User: The target is a putative tail component.

Target sequence: MSTKINLDEEIKKILDEYELEVIDDMNKAAFDTAKLGVKELKEKSPRSKRAQGGAYAKSWGYTRQKMPFGYTSYVIRNRKHYQLTHLLENGHLIKNQYGSYGRTKPIPHIKPVEIIVQEHFLEDLIKRLK

Starting minibinder: DDDDDKEDKRAKKVVEILKNISDKYIEKLAEKLKDKDPEVVIKKLENNEDEIKEKVIEMVRKAYSSPEGVFMIIIEFLKLIKKILMKDN

Folding the sequences together gives this model.
Amino acid sequence: MSTKINLDEEIKKILDEYELEVIDDMNKAAFDTAKLGVKELKEKSPRSKRAQGGAYAKSWGYTRQKMPFGYTSYVIRNRKHYQLTHLLENGHLIKNQYGSYGRTKPIPHIKPVEIIVQEHFLEDLIKRLK
Amino acid sequence: DDDDDKEDKRAKKVVEILKNISDKYIEKLAEKLKDKDPEVVIKKLENNEDEIKEKVIEMVRKAYSSPEGVFMIIIEFLKLIKKILMKDN
């Protein structure tokens, strides 16, 4: 009787304590990954005239977003020049009042960083939860 | 094609994370309960092994493709293990 009750209470305590450790590790991995993502975007973003001479590349940052269970998600965004992202990543038509004259060259930077970030999060979490 | 290979690689990493969580639970319980009856914990996990495997597969299929999905998988797994270990039988 008392041994069973004591065992259940000790098991619950261990489970609850480890759950908090896991959530803390996930938040740390998410933060480290967001910092890496911003760094990689600043490095991989174009700095040409199409990209405002480097202003686009410098405009990356993150915003914290609270999630259920005490998890904090990080949203990476280009604060001042977000309108350029699609045009730079995928290219766009070159047009004036006389017609279309071809397409600008794509400069991939979002997709490569997305892959880096996704892999980093899982590897960082694996390392933390060993 | 290339995306499919990376999706499989991420799924394996998520399963590895869940395995590490389960192993850590077992380690912490064994360390804490070594002078008590840890066989109860081991039997509860063994008696529910098929349910655990089935739920893990389902969880991984639904949500592993994003960081938010991975977070939710881990939370659901923690809840599943807690439920099994706190279950009367």

Advisor: Every structure and outcome here is a computed prediction, with no lab measurement behind it.

User: Are the binder edits D37→A and P67→Q together enhancing, neutral or detrimental?

Advisor: Enhancing, by prediction, so this mutant becomes the reference. Loop position 37 has no steady target contact either way, and position 67, in the third helix, packs against target F121 before and after. Binder L33 gains target I14 while binder F71 loses target F69, but these shifts don't explain the gain or single out either edit.

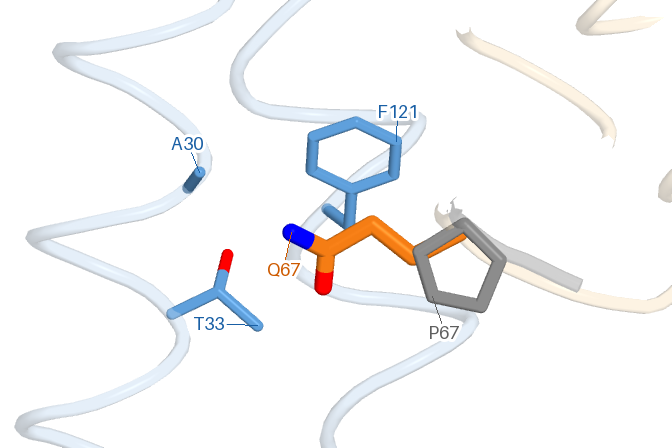
P67→Q near target A30, T33 and F121, with the old side chain gray, the new one orange and target residues blue. In every panel, a dashed line is a polar contact in that particular model; only those that persist from model to model count as bonds in the text.

User: Does the M86→L mutant hold the target as well as the reference?

Advisor: Yes, about as well in the prediction, and the reference stands. Late in the third helix, leucine keeps methionine's contacts with target I11, K12 and L15 but drops D8. Either hydrophobic side chain seems to suit this patch.

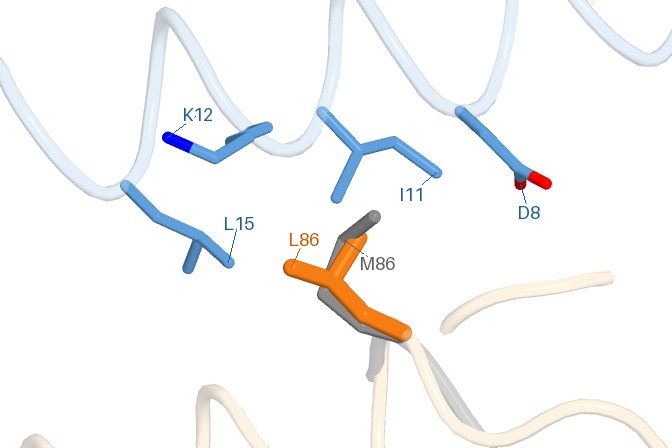
M86→L with target D8, I11, K12 and L15.

User: I only want edits that improve binding. Does K82→R qualify?

Advisor: It qualifies: predicted binding rises, making this the reference. In the third helix, lysine lies against target L15 and forms a salt bridge with D16. Arginine keeps both and also pairs with E19. Its broad charged group probably spans the two acids better, outweighing the nearby positive charge of target K12.

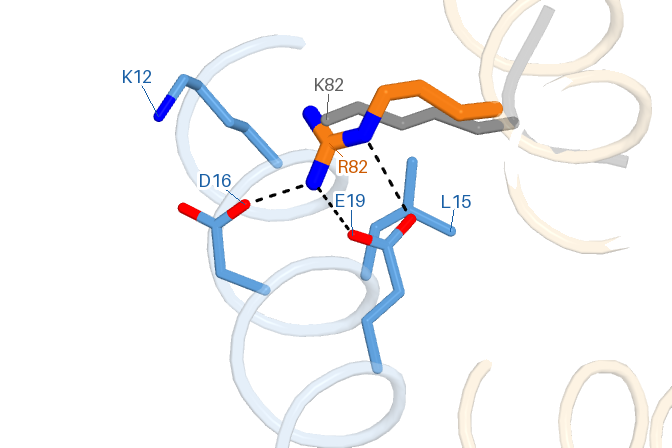
K82→R with target K12, L15, D16 and E19.

User: Does S65→K do anything to binding?

Advisor: Not really; it is predicted to be neutral and isn't kept. Serine and lysine at this loop position both merely graze target Q118, so the added charge has no evident partner.

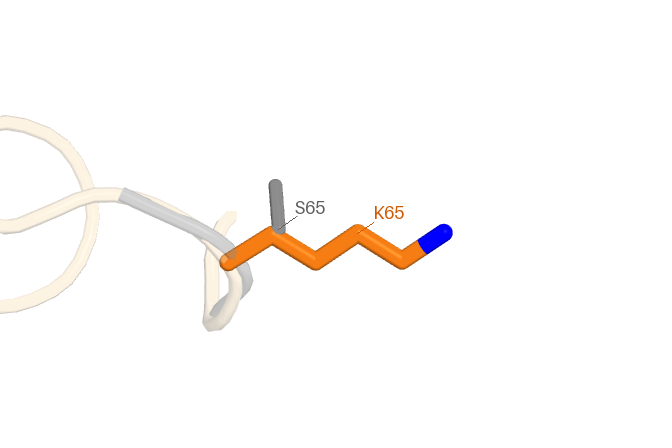
S65→K, with no target residue close enough to draw.

User: What is the net effect of K13→R with E68→K?

Advisor: No net effect is predicted, so the reference stays. In the first helix, arginine preserves lysine's salt bridge to target E123 and its packing on L122 and I126. Position 68, in the third helix, only brushes target M67 and Y71, which may be why reversing its charge is tolerated.

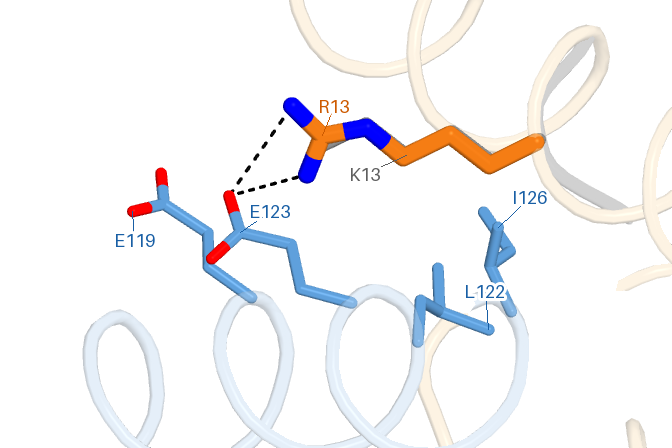
K13→R with target E119, L122, E123 and I126.

User: Do Y25→F and D35→A make the association less stable?

Advisor: No, modelled stability is about the same, and neither is kept. Phenylalanine in the first helix retains target L15 and Y18 and adds I14, suggesting the hydroxyl is dispensable. Loop position 35 makes no lasting contact, though neighbouring K36 loses its salt bridge to target E10.

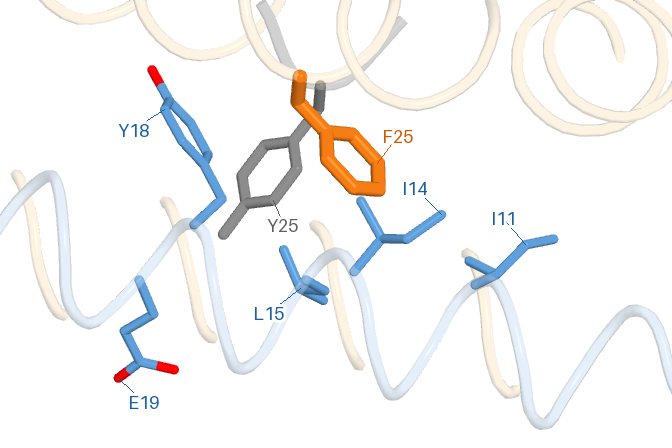
Y25→F with target I11, I14, L15, Y18 and E19.

User: How would you classify K24→E with Q67→K?

Advisor: Strongly detrimental in the prediction, so both are dropped. Position 24, in the first helix, still rests on target Y18, but glutamate cannot donate lysine's hydrogen bond to the backbone of target K130. Meanwhile, lysine at 67 loses target F121. Either loss could be responsible.

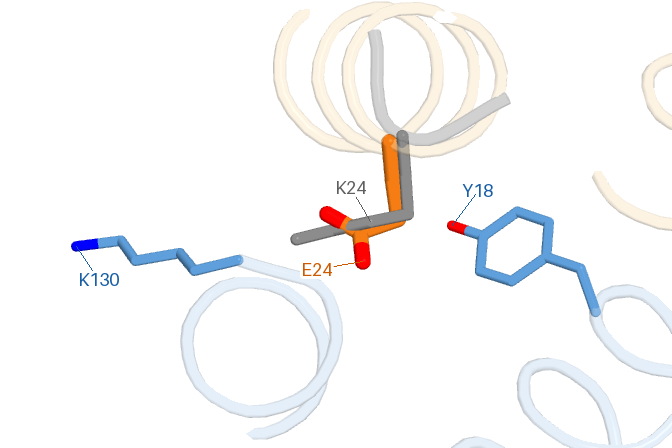
K24→E with target Y18 and K130.

User: Does the mutant with K24→D and K32→I hold on as well as the reference?

Advisor: No, its predicted hold is far weaker, and it is discarded. Aspartate also loses the bond to target K130. Farther along the first helix, isoleucine keeps target I14 but gives up the salt bridge to E17. Both edits remove positive charge facing an acidic target helix, a plausible shared cost.

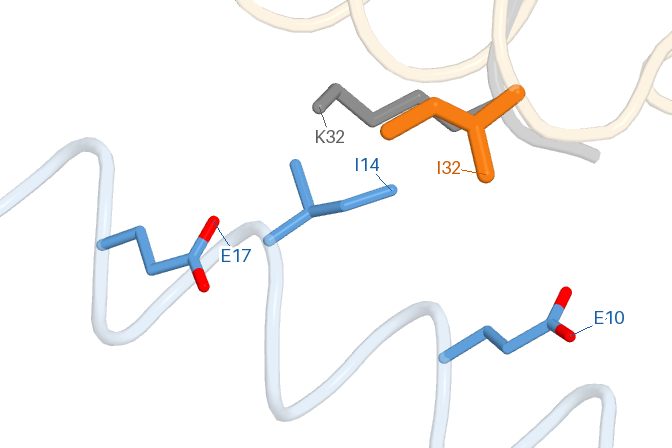
K32→I with target E10, I14 and E17.

User: Do E16→F and I21→V qualify as an improvement?

Advisor: They don't; predicted binding falls and the reference stays. Both sit in the first helix. Phenylalanine touches target I126 just as glutamate does, while the shorter valine keeps target Y18 but no longer reaches L129. That lost packing may be the cost, though the edits aren't separated.

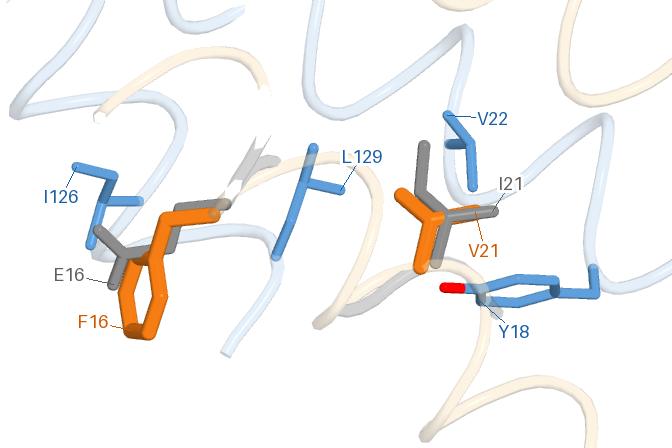
I21→V and E16→F with target Y18, V22, I126 and L129.

User: Do I17→D and I75→M change binding at all?

Advisor: Yes, they are predicted to weaken it greatly, so neither is kept. The binder shifts on the target. In the first helix, I17 packs on target L125 and I126; aspartate loses L125 and brings a negative charge near L122 and acidic E123, probably a poor match. In the third helix, methionine at 75 trades target M26, F69 and Y71 for E19 and I23.

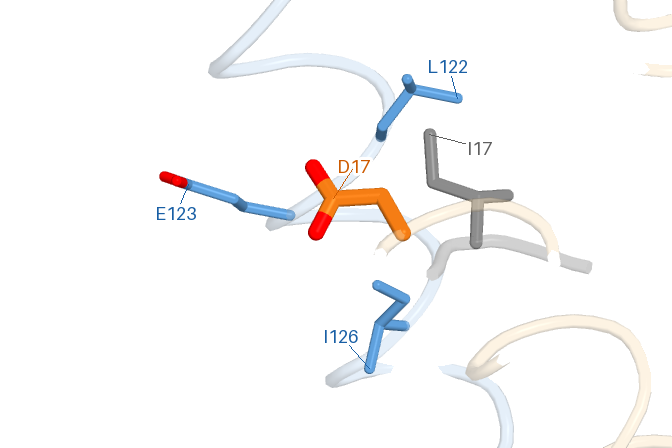
I17→D with target L122, E123 and I126, the old binder overlaid on the new pose.

User: What does S65→M do on balance?

Advisor: Nothing appreciable in the prediction, and the reference is unchanged. Methionine loses even serine's faint touch on target Q118. As with lysine, this loop position seems too peripheral to matter.

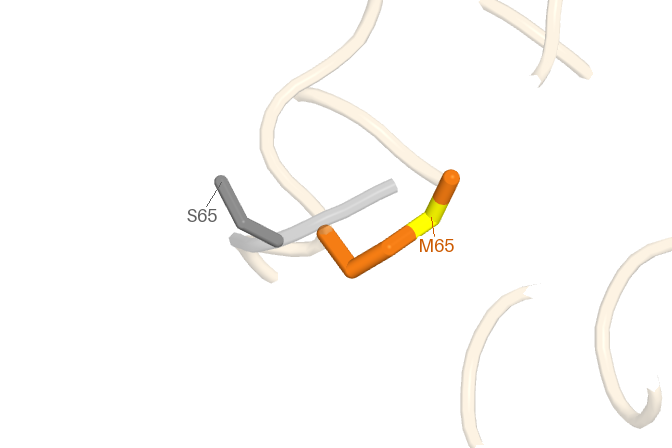
S65→M, with no target residue near enough to show.

User: Does F71→Y destabilize the complex?

Advisor: No, computed stability is similar, so the edit isn't adopted. This third-helix ring keeps target M26 and Y71, loses A30 and F121, and gains a hydrogen bond to the backbone of target P68. The new bond may offset the lost packing.

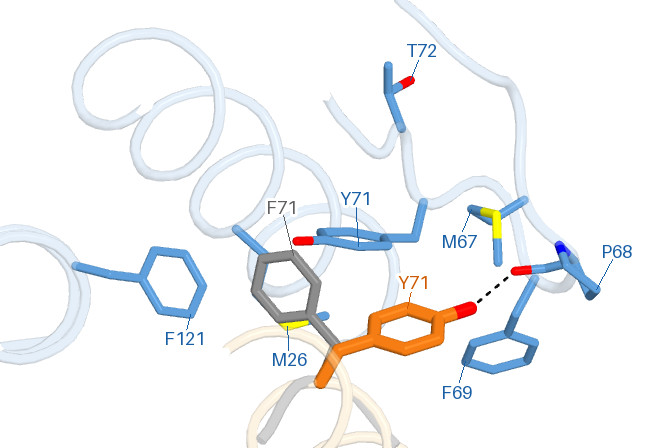
F71→Y with target M26, M67, P68, F69, Y71, T72 and F121.

User: Is I74→L enhancing, neutral or detrimental?

Advisor: Markedly detrimental, by prediction, and it is dropped. Both residues pack on target M26 from the third helix, so the contacts don't explain it. Leucine branches farther from the backbone, and this spot may need isoleucine's particular shape.

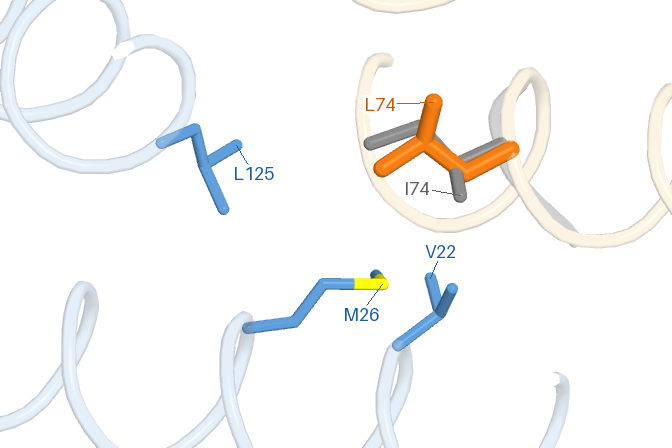
I74→L with target V22, M26 and L125.

User: With K13→N and K32→Y, does the binder hold on as well?

Advisor: No, the modelled grip is much weaker, and the reference stays. Asparagine loses the salt bridge to target E123, although binder K9 picks one up. Tyrosine packs on target E10 and I14 but cannot form the bridge to E17. The lost charges may matter, since the tolerated arginine at 13 keeps its bridge, but neither edit is isolated.

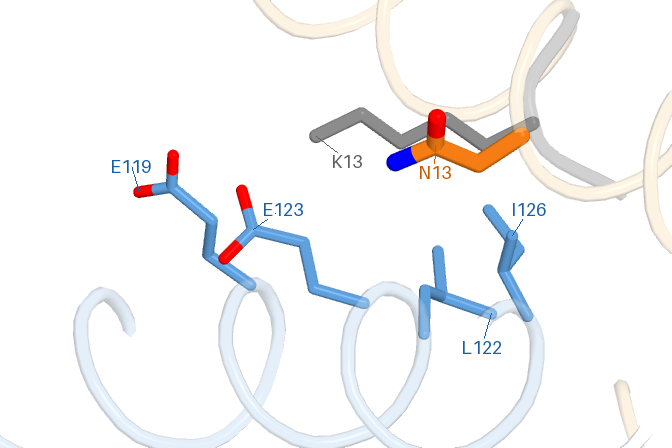
K13→N with target E119, L122, E123 and I126.

User: Do E68→F and L78→F make the cut as an improvement?

Advisor: They don't; predicted binding is flat, so neither carries forward. Both third-helix rings add packing: F68 against target M67, P68 and Y71, and F78 against target I23 as well as E19 and V22. Binder M86 loses target L15, however. There seems to be room for bulk without a net reward.

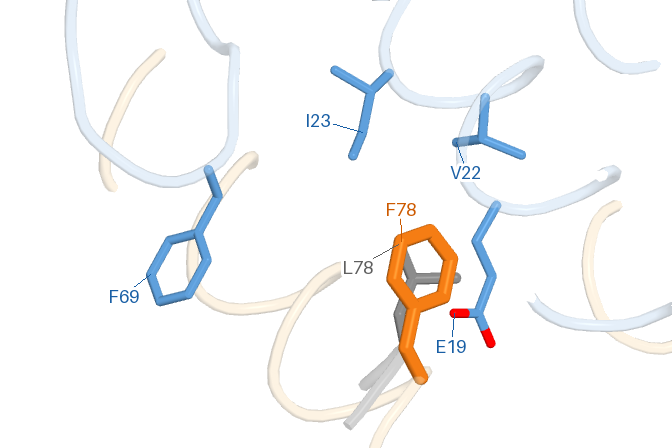
L78→F with target E19, V22, I23 and F69.

User: Do I75→R and D88→N have any effect?

Advisor: Yes, they weaken predicted binding and are set aside. Arginine keeps target F69 but loses M26 and Y71, as methionine did, suggesting this nonpolar patch prefers a compact, branched side chain. Position 88, in the binder's tail, only swaps a glancing contact with target K4 for one with D8, so it seems the less likely cause.

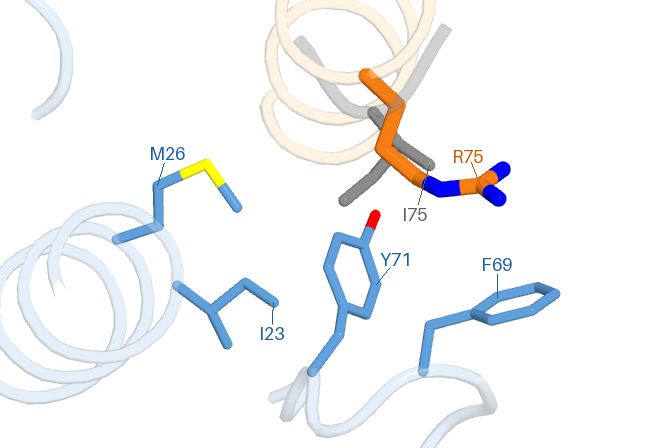
I75→R with target I23, M26, F69 and Y71.

User: What is the net result of K36→Y?

Advisor: A net loss in predicted binding, so lysine stays. This loop residue packs against target E10 and forms a salt bridge with it, whereas tyrosine just skims target L7. The lost pairing may contribute, but it also vanishes in the neutral Y25→F, D35→A mutant, so it is probably not the whole explanation.

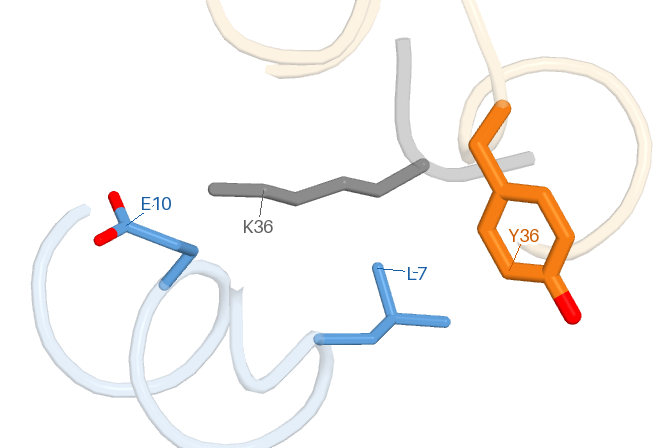
K36→Y with target L7 and E10.

User: Do I17→L and K24→W make the association less stable?

Advisor: Yes, far less stable in the prediction, and both are dropped. Leucine keeps target L125 and I126. Tryptophan packs on target Y18 and E21 but loses the K130 bond, while binder K28 and K36 lose their salt bridges to target E21 and E10. Every replacement of K24 accompanies a large drop, though always with a second edit, and leucine's shape could matter too.

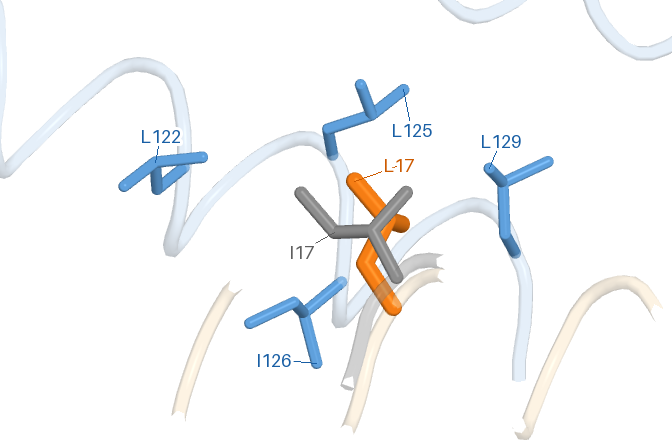
I17→L with target L122, L125, I126 and L129.

User: How do you classify F71→V with M86→L?

Advisor: Enhancing, as predicted, and this mutant becomes the reference. Valine keeps target M26, Y71 and F121 while losing A30, and binder E68 gains a hydrogen bond to target S73. Leucine at 86 again drops target D8. Since M86→L alone is neutral on an earlier reference, valine is the likelier contributor, perhaps letting the third helix settle better than either ring does.

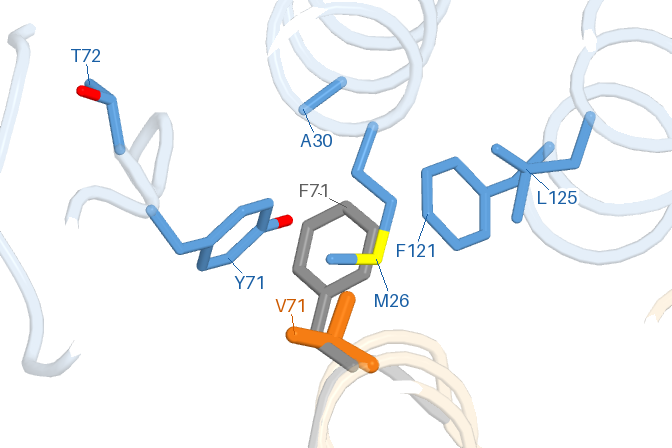
F71→V with target M26, A30, Y71, T72, F121 and L125.

User: Which design is best overall, and what does this target want?

Advisor: That last mutant, carrying D37→A, P67→Q, F71→V, K82→R and M86→L, is predicted to bind far better than the start, with a confidently modelled interface.

Final sequence: DDDDDKEDKRAKKVVEILKNISDKYIEKLAEKLKDKAPEVVIKKLENNEDEIKEKVIEMVRKAYSSQEGVVMIIIEFLKLIRKILLKDN

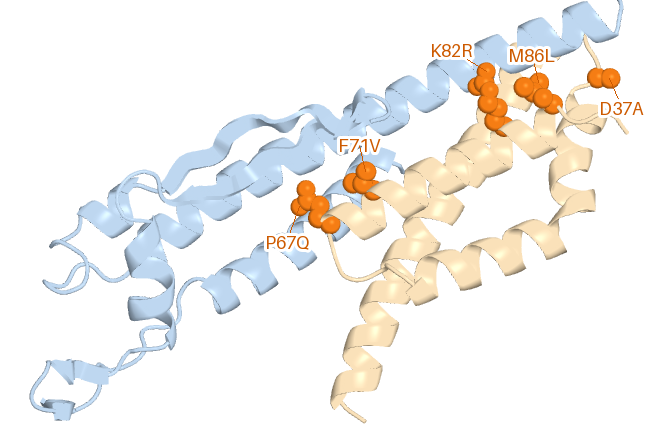
The final complex, with the target pale blue, the binder pale orange and side chains that differ from the start as orange spheres.

The predictions favor two binder helices with well-fitted hydrophobic side chains. In the first, I17 and I21 cover target L125, I126 and L129, and an aromatic ring at 25 meets target L15 and Y18. In the third, they favor compact, branched V71, I74 and I75 around target M26, F69 and F121, with leucine or methionine at 86 against target I11 and L15.

Around that core, they favor positive side chains: arginine at 82 for target D16 and E19, lysine or arginine at 13 for target E123, and lysines at 32 and 36 for target E17 and E10. Lysine also suits 24, beside the backbone of target K130. Binder positions 65 and 68 appear tolerant.

They argue against removing those positive charges, putting charge at 17 or 75, shortening 21, or assuming leucine can replace isoleucine at 74. Apart from the results at 36 and 74, these warnings rest on paired edits and are less certain.